The target is a DUF3876 domain-containing protein from Bacteroidales.

Target sequence: ENRRDLLCGNWESVEGKPDVLIYKEGEAYKVTVFKRSGIRRKLKPETYLLQEENGNLFMNTGFRIDVSYNEATDILTFSPNGDYVRVNPKPDHPIGEQ

Starting nanobody, numbered sequentially along the chain: QVQLVESGGGLVQAGGSLRLSCAASGFTLSTSNIYWYRQAPGKEREWVAAIMYTGNLIRYADSVKGRFTISRDNAKNTVYLQMNSLKPEDTAVYYCNVRPPSPSVLRDQYWGQGTQVTVSA

All structures and binding outcomes here are computed predictions, and none has been measured.

Model output for the substitution R99->V: severely impaired binding to the target. In the starting design, the first incumbent, R99 of the binder's CDR3 loop forms a salt bridge with the target's E12. Valine is short and uncharged, so it cannot make that pairing, and the mutant has no reliable predicted pose.

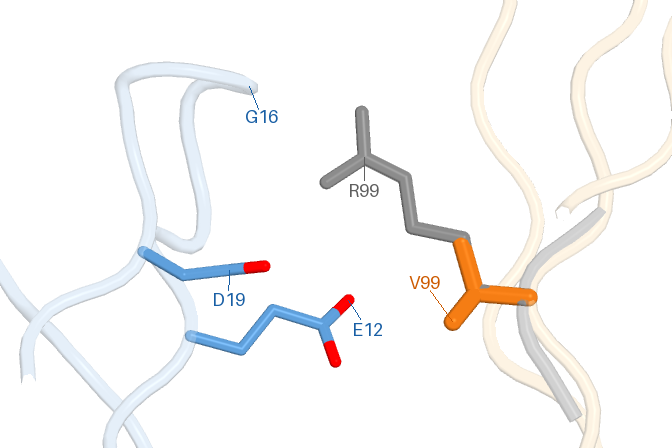
R99->V laid onto the earlier design's pose near target E12, G16 and D19, with the old side chain gray, the new one orange and target residues blue. Only one of the repeated predictions is pictured each time, with dashes for its possible hydrogen bonds; the text goes by what most predictions agree on, which may be fewer bonds.

According to the structural model, R99->Q greatly decreases binding to the target. Glutamine keeps some of arginine's reach and can donate hydrogen bonds, but it has no charge to offer the target's E12. The model again cannot place the binder with confidence, suggesting that polarity alone is not enough here.

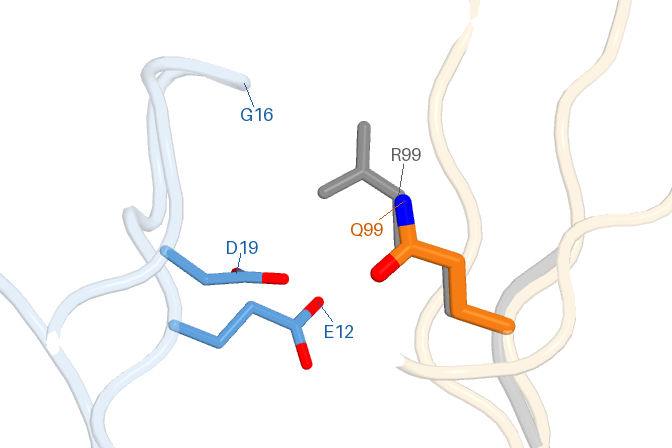
R99->Q laid onto the earlier design's pose, with target E12, G16 and D19.

The combination of I34->T in CDR1 with Y53->R and T54->V in CDR2 is expected to leave affinity for the target about the same. None of the original residues touches the target consistently, and neither does the new T34. The binder's R53 and V54 now rest against target P89, and its S102 gains a backbone hydrogen bond to target N88. Meanwhile, binder P103 leaves target P89 and binder V105 leaves target D19. Gains and losses may simply cancel, and the starting design stays the incumbent.

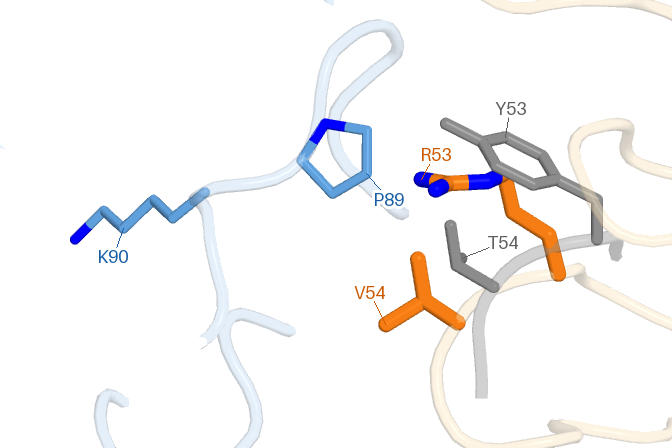
Y53->R and T54->V, with target P89 and K90.

Model output for L106->W, R107->K and Q109->Y, all in CDR3: much weaker binding. In the incumbent, L106 lies against target F34, R107 forms salt bridges with target E12 and D19 while touching V87, and Q109 has no lasting contact. The mutant yields no dependable pose. Tryptophan may be too bulky, or lysine may fail to span the acids as arginine's broad guanidinium group does, but the substitutions cannot be judged separately.

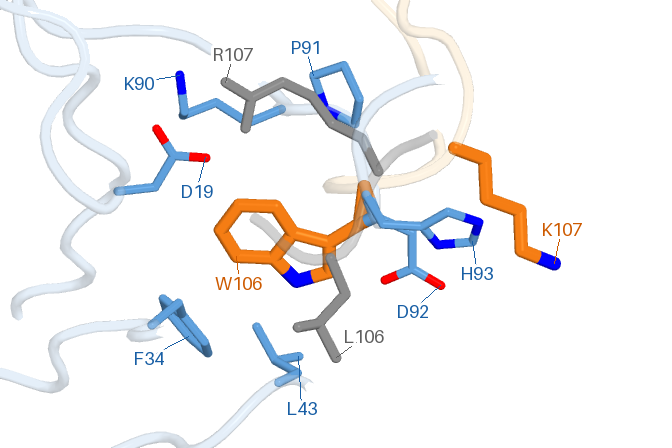
L106->W and R107->K, with target D19, F34, L43 and residues K90 through H93.

According to the structural model, R59->Y sharply decreases binding. This CDR2 arginine does double duty, lying against target V14 and forming a salt bridge with target D83. Tyrosine could in principle cover a valine, but it cannot supply the charge, and the mutant's placement becomes uncertain.

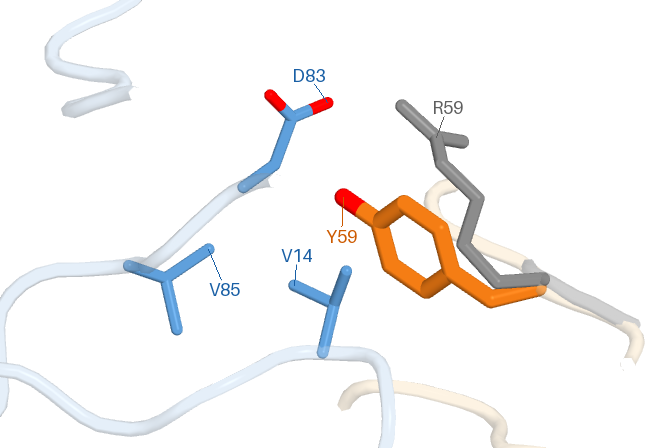
R59->Y laid onto the earlier design's pose, with target V14, D83 and V85.

R59->N in the binder is expected to lower affinity for the target. Asparagine is polar but short and neutral, and again no trustworthy pose emerges. With both an aromatic ring and a small amide falling short, the likely requirement is a long, positive side chain that passes over target V14 to reach D83.

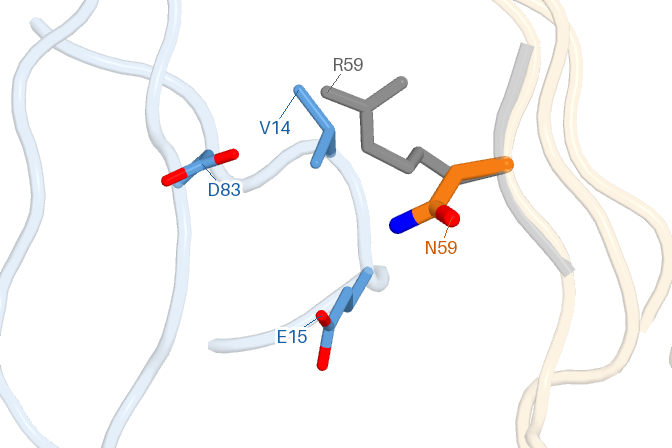
R59->N laid onto the earlier design's pose, with target V14, E15 and D83.

Model output for R99->T: impaired binding. Threonine's hydroxyl cannot replace the salt bridge to target E12, and the pose is unresolved. The drop is milder than with valine or glutamine, for no evident reason, but all of these substitutions remove the positive charge.

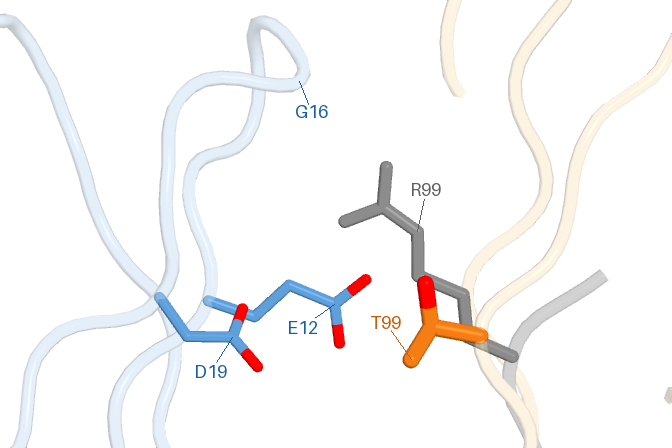
R99->T, with target E12, G16 and D19.

According to the structural model, Y53->R and T54->V together with S102->G in CDR3 greatly increase binding. The binder's R53 reaches target P89, which Y53 did not steadily touch, while position 54 stays out of contact. Where S102 only grazed target V87, N88 and P89, G102 makes a backbone hydrogen bond to N88.

The pose shifts too. Framework residue W47 picks up target V14, and binder V105 gains a backbone hydrogen bond to target N10 and contact with W11. In exchange, binder P103 gives up its hold on target N10 and P89, and binder R107 loses its bridge to target D19. Glycine's flexibility may help the loop settle, but it cannot take sole credit, since the earlier mutant with R53 and V54 also carried I34->T. This mutant becomes the incumbent, and all three substitutions carry forward.

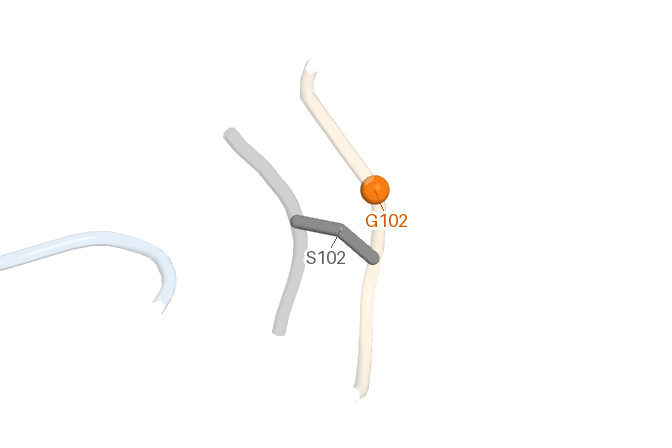
S102->G, with no target residue close enough to be drawn.

G102->Q in the binder is expected to lower affinity considerably. The backbone hydrogen bond to target N88 survives, but the pose moves and the damage appears farther along CDR3. Binder V105 loses its hydrogen bond to target N10 and its contact with W11, and binder L106 comes off target F34. Glycine thus seems to matter more for the loop shape it allows than for its own bond.

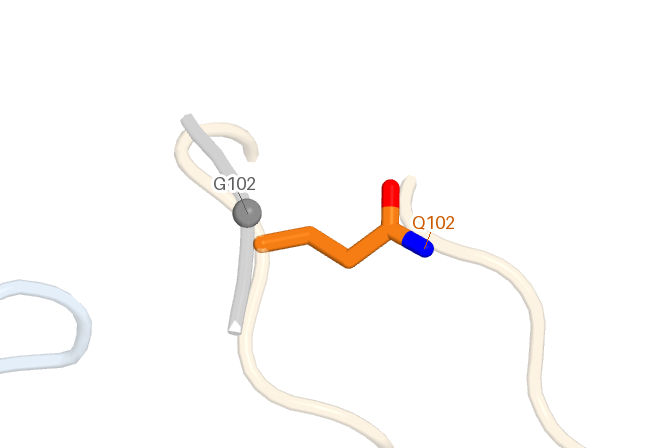
G102->Q, with no target residue near enough to show.

Model output for Y35->L, L57->F and R99->H: severely impaired binding. In the incumbent, Y35 of CDR1 hydrogen-bonds to target E12 and the backbone of S13 while lying against E12 and V14. The binder's L57, in CDR2, touches target I75, and its R99 now bridges both E12 and D19 of the target.

The mutant docks in a different pose, with L35 against target P45, F57 against target N10, L21 and F34, and H99 making no consistent contact. Leucine has no hydroxyl and histidine is mostly neutral, so the polar anchors at target E12 have plausibly been lost together.

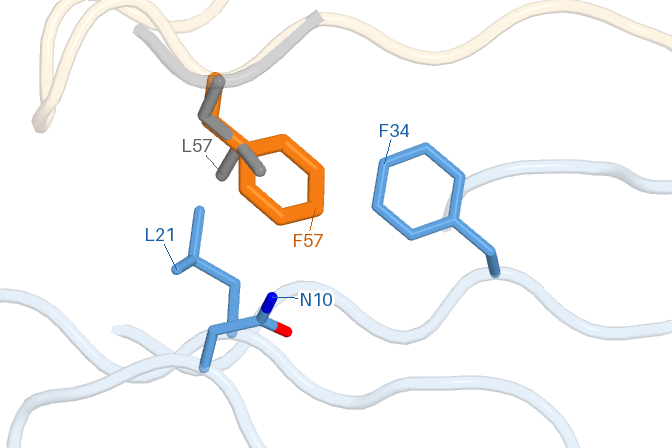
L57->F, with the old binder laid onto the new pose, near target N10, L21 and F34.

According to the structural model, G102->A, P103->F and R107->A strongly decrease binding. Binder F103 settles against target N10, D19 and V87, where proline only brushed N10 and N88. However, A102 loses the backbone bond to target N88, and A107 loses arginine's salt bridge to target E12 and its contact with V87. As the pose shifts, binder Y35 slides from target E12 toward E15 and G16. The new aromatic contacts apparently cannot pay for the disrupted polar network.

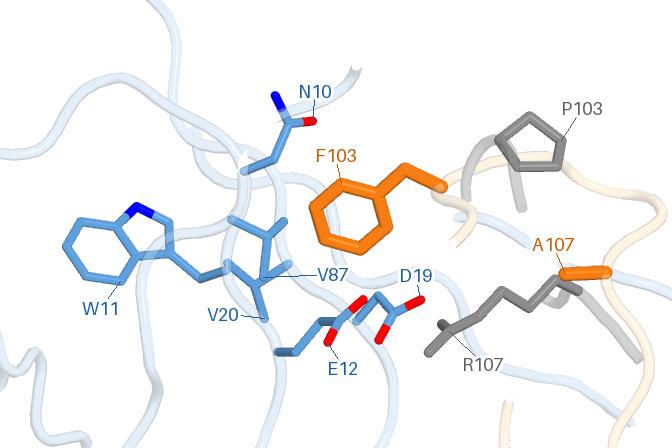
P103->F and R107->A, with the old binder laid onto the new pose, near target N10, W11, E12, D19, V20 and V87.

Y35->L, L57->T and P103->Q together are expected to lower affinity by a wide margin. Binder L35 merely skims target G16, without tyrosine's hydrogen bonds to E12 and S13. T57 gives up leucine's contact with target I75 and only grazes V14, while Q103 is as peripheral as proline was. Binder W47 and V105 also lose contact with target V14 and W11, respectively. The missing tyrosine is a likely contributor, though it is not isolated here.

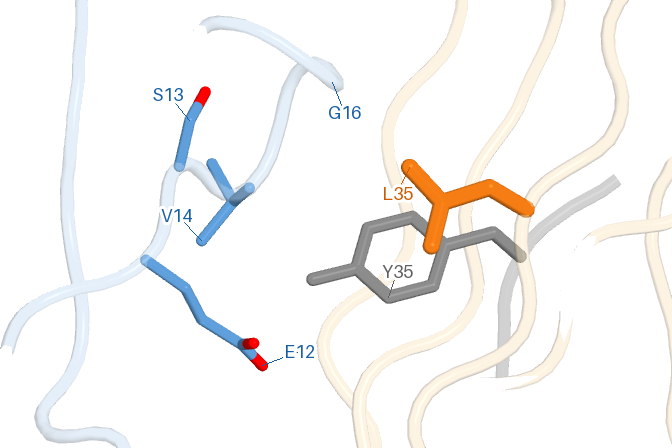
Y35->L, with target E12, S13, V14 and G16.

Model output for Y35->V alone: much weaker binding. Valine makes no sustained contact with the target, and a new contact between binder R99 and target E12 does not compensate. This mutant does isolate position 35. Tyrosine's ring covers target E12 and V14 while delivering a hydroxyl to E12 and the S13 backbone, and a shorter aliphatic side chain seems able to do neither job.

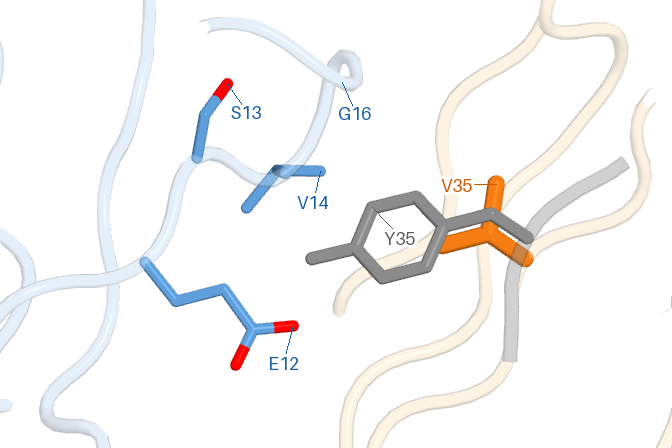
Y35->V, with target E12, S13, V14 and G16.

According to the structural model, N33->Y, R99->S and Q109->N markedly decrease binding, and no credible pose remains. The incumbent's N33, in CDR1, touches and hydrogen-bonds to target E12, its R99 pairs with target E12 and D19, and its Q109 makes no steady contact. Losing R99 fits the earlier results at that position, so this mutant says little about the other substitutions.

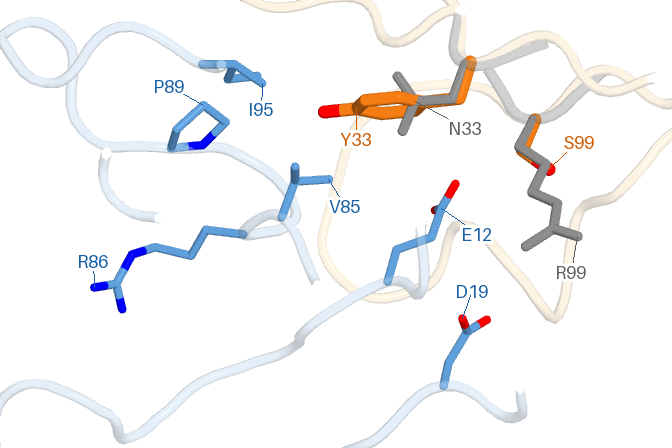
N33->Y and R99->S laid onto the earlier design's pose, with target E12, D19, V85, R86, P89 and I95.

P103->Y in the binder is expected to lower affinity substantially. Proline only brushes target N10 and N88, and tyrosine only brushes target P89, so direct contacts explain little. But the pose shifts, and binder V105 loses its backbone bond to target N10 and its contact with W11, much as with G102->Q. Proline's constrained backbone probably helps hold the loop in place.

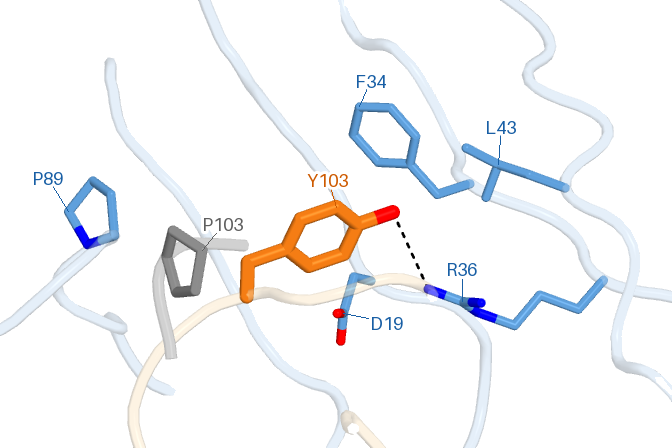
P103->Y, with the old binder laid onto the new pose, near target D19, F34, R36, L43 and P89.

Model output for M52->V in CDR2: improved binding. Valine keeps methionine's hydrophobic contacts with target V14 and V85. The gain appears next door, where binder R53 now hydrogen-bonds to the backbone of target T73 and lies against V85. A compact, branched side chain may leave the arginine room to settle. The mutant becomes the incumbent.

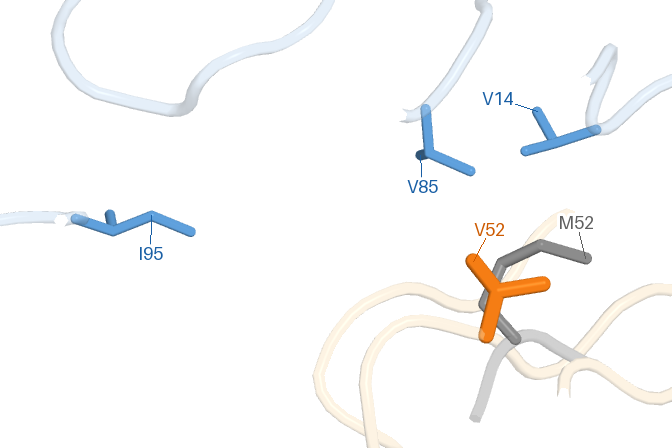
M52->V, with target V14, V85 and I95.

That makes it the best design overall. It carries M52->V, Y53->R, T54->V and S102->G, has a confidently modelled interface, and is predicted to bind far better than the starting nanobody.

Final sequence: QVQLVESGGGLVQAGGSLRLSCAASGFTLSTSNIYWYRQAPGKEREWVAAIVRVGNLIRYADSVKGRFTISRDNAKNTVYLQMNSLKPEDTAVYYCNVRPPGPSVLRDQYWGQGTQVTVSA

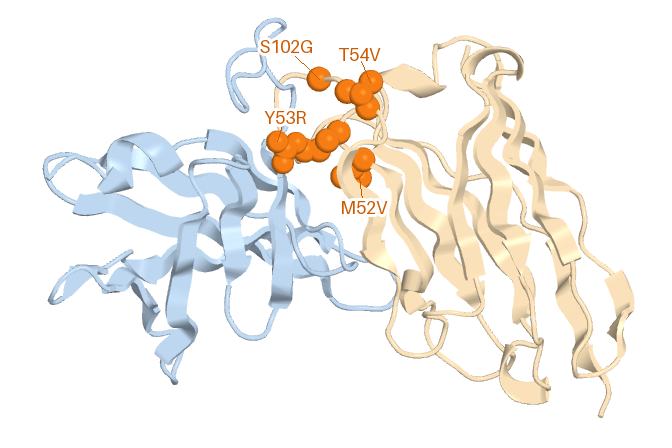
The final complex, with the target pale blue, the binder pale orange and side chains that differ from the start as orange spheres.

For this target, the predictions favor positive charge and hydrogen-bond donors aimed at its acidic residues. In the final design, target E12 is held by binder N33, Y35 and R107, target D19 pairs with R99, and target D83 pairs with R59. Single substitutions support tyrosine at 35 and arginine at 59 and 99, while N33 and R107 were only changed in combinations.

Around these anchors, the models favor hydrophobic contact: binder W47 on target V14, a compact V52 on target V14 and V85, L57 on target I75, and V105 and L106 on the surface around target W11, F34 and L43. Binder R53 adds a hydrogen bond to the target's T73 backbone. In CDR3, glycine at 102 and proline at 103 appear to position V105 for its backbone bond to target N10.

The changes to avoid, by these predictions, are neutralizing the binder's R59 or R99, trading Y35 for an aliphatic residue, and putting larger side chains at 102 or 103, even where there seems to be little contact to lose.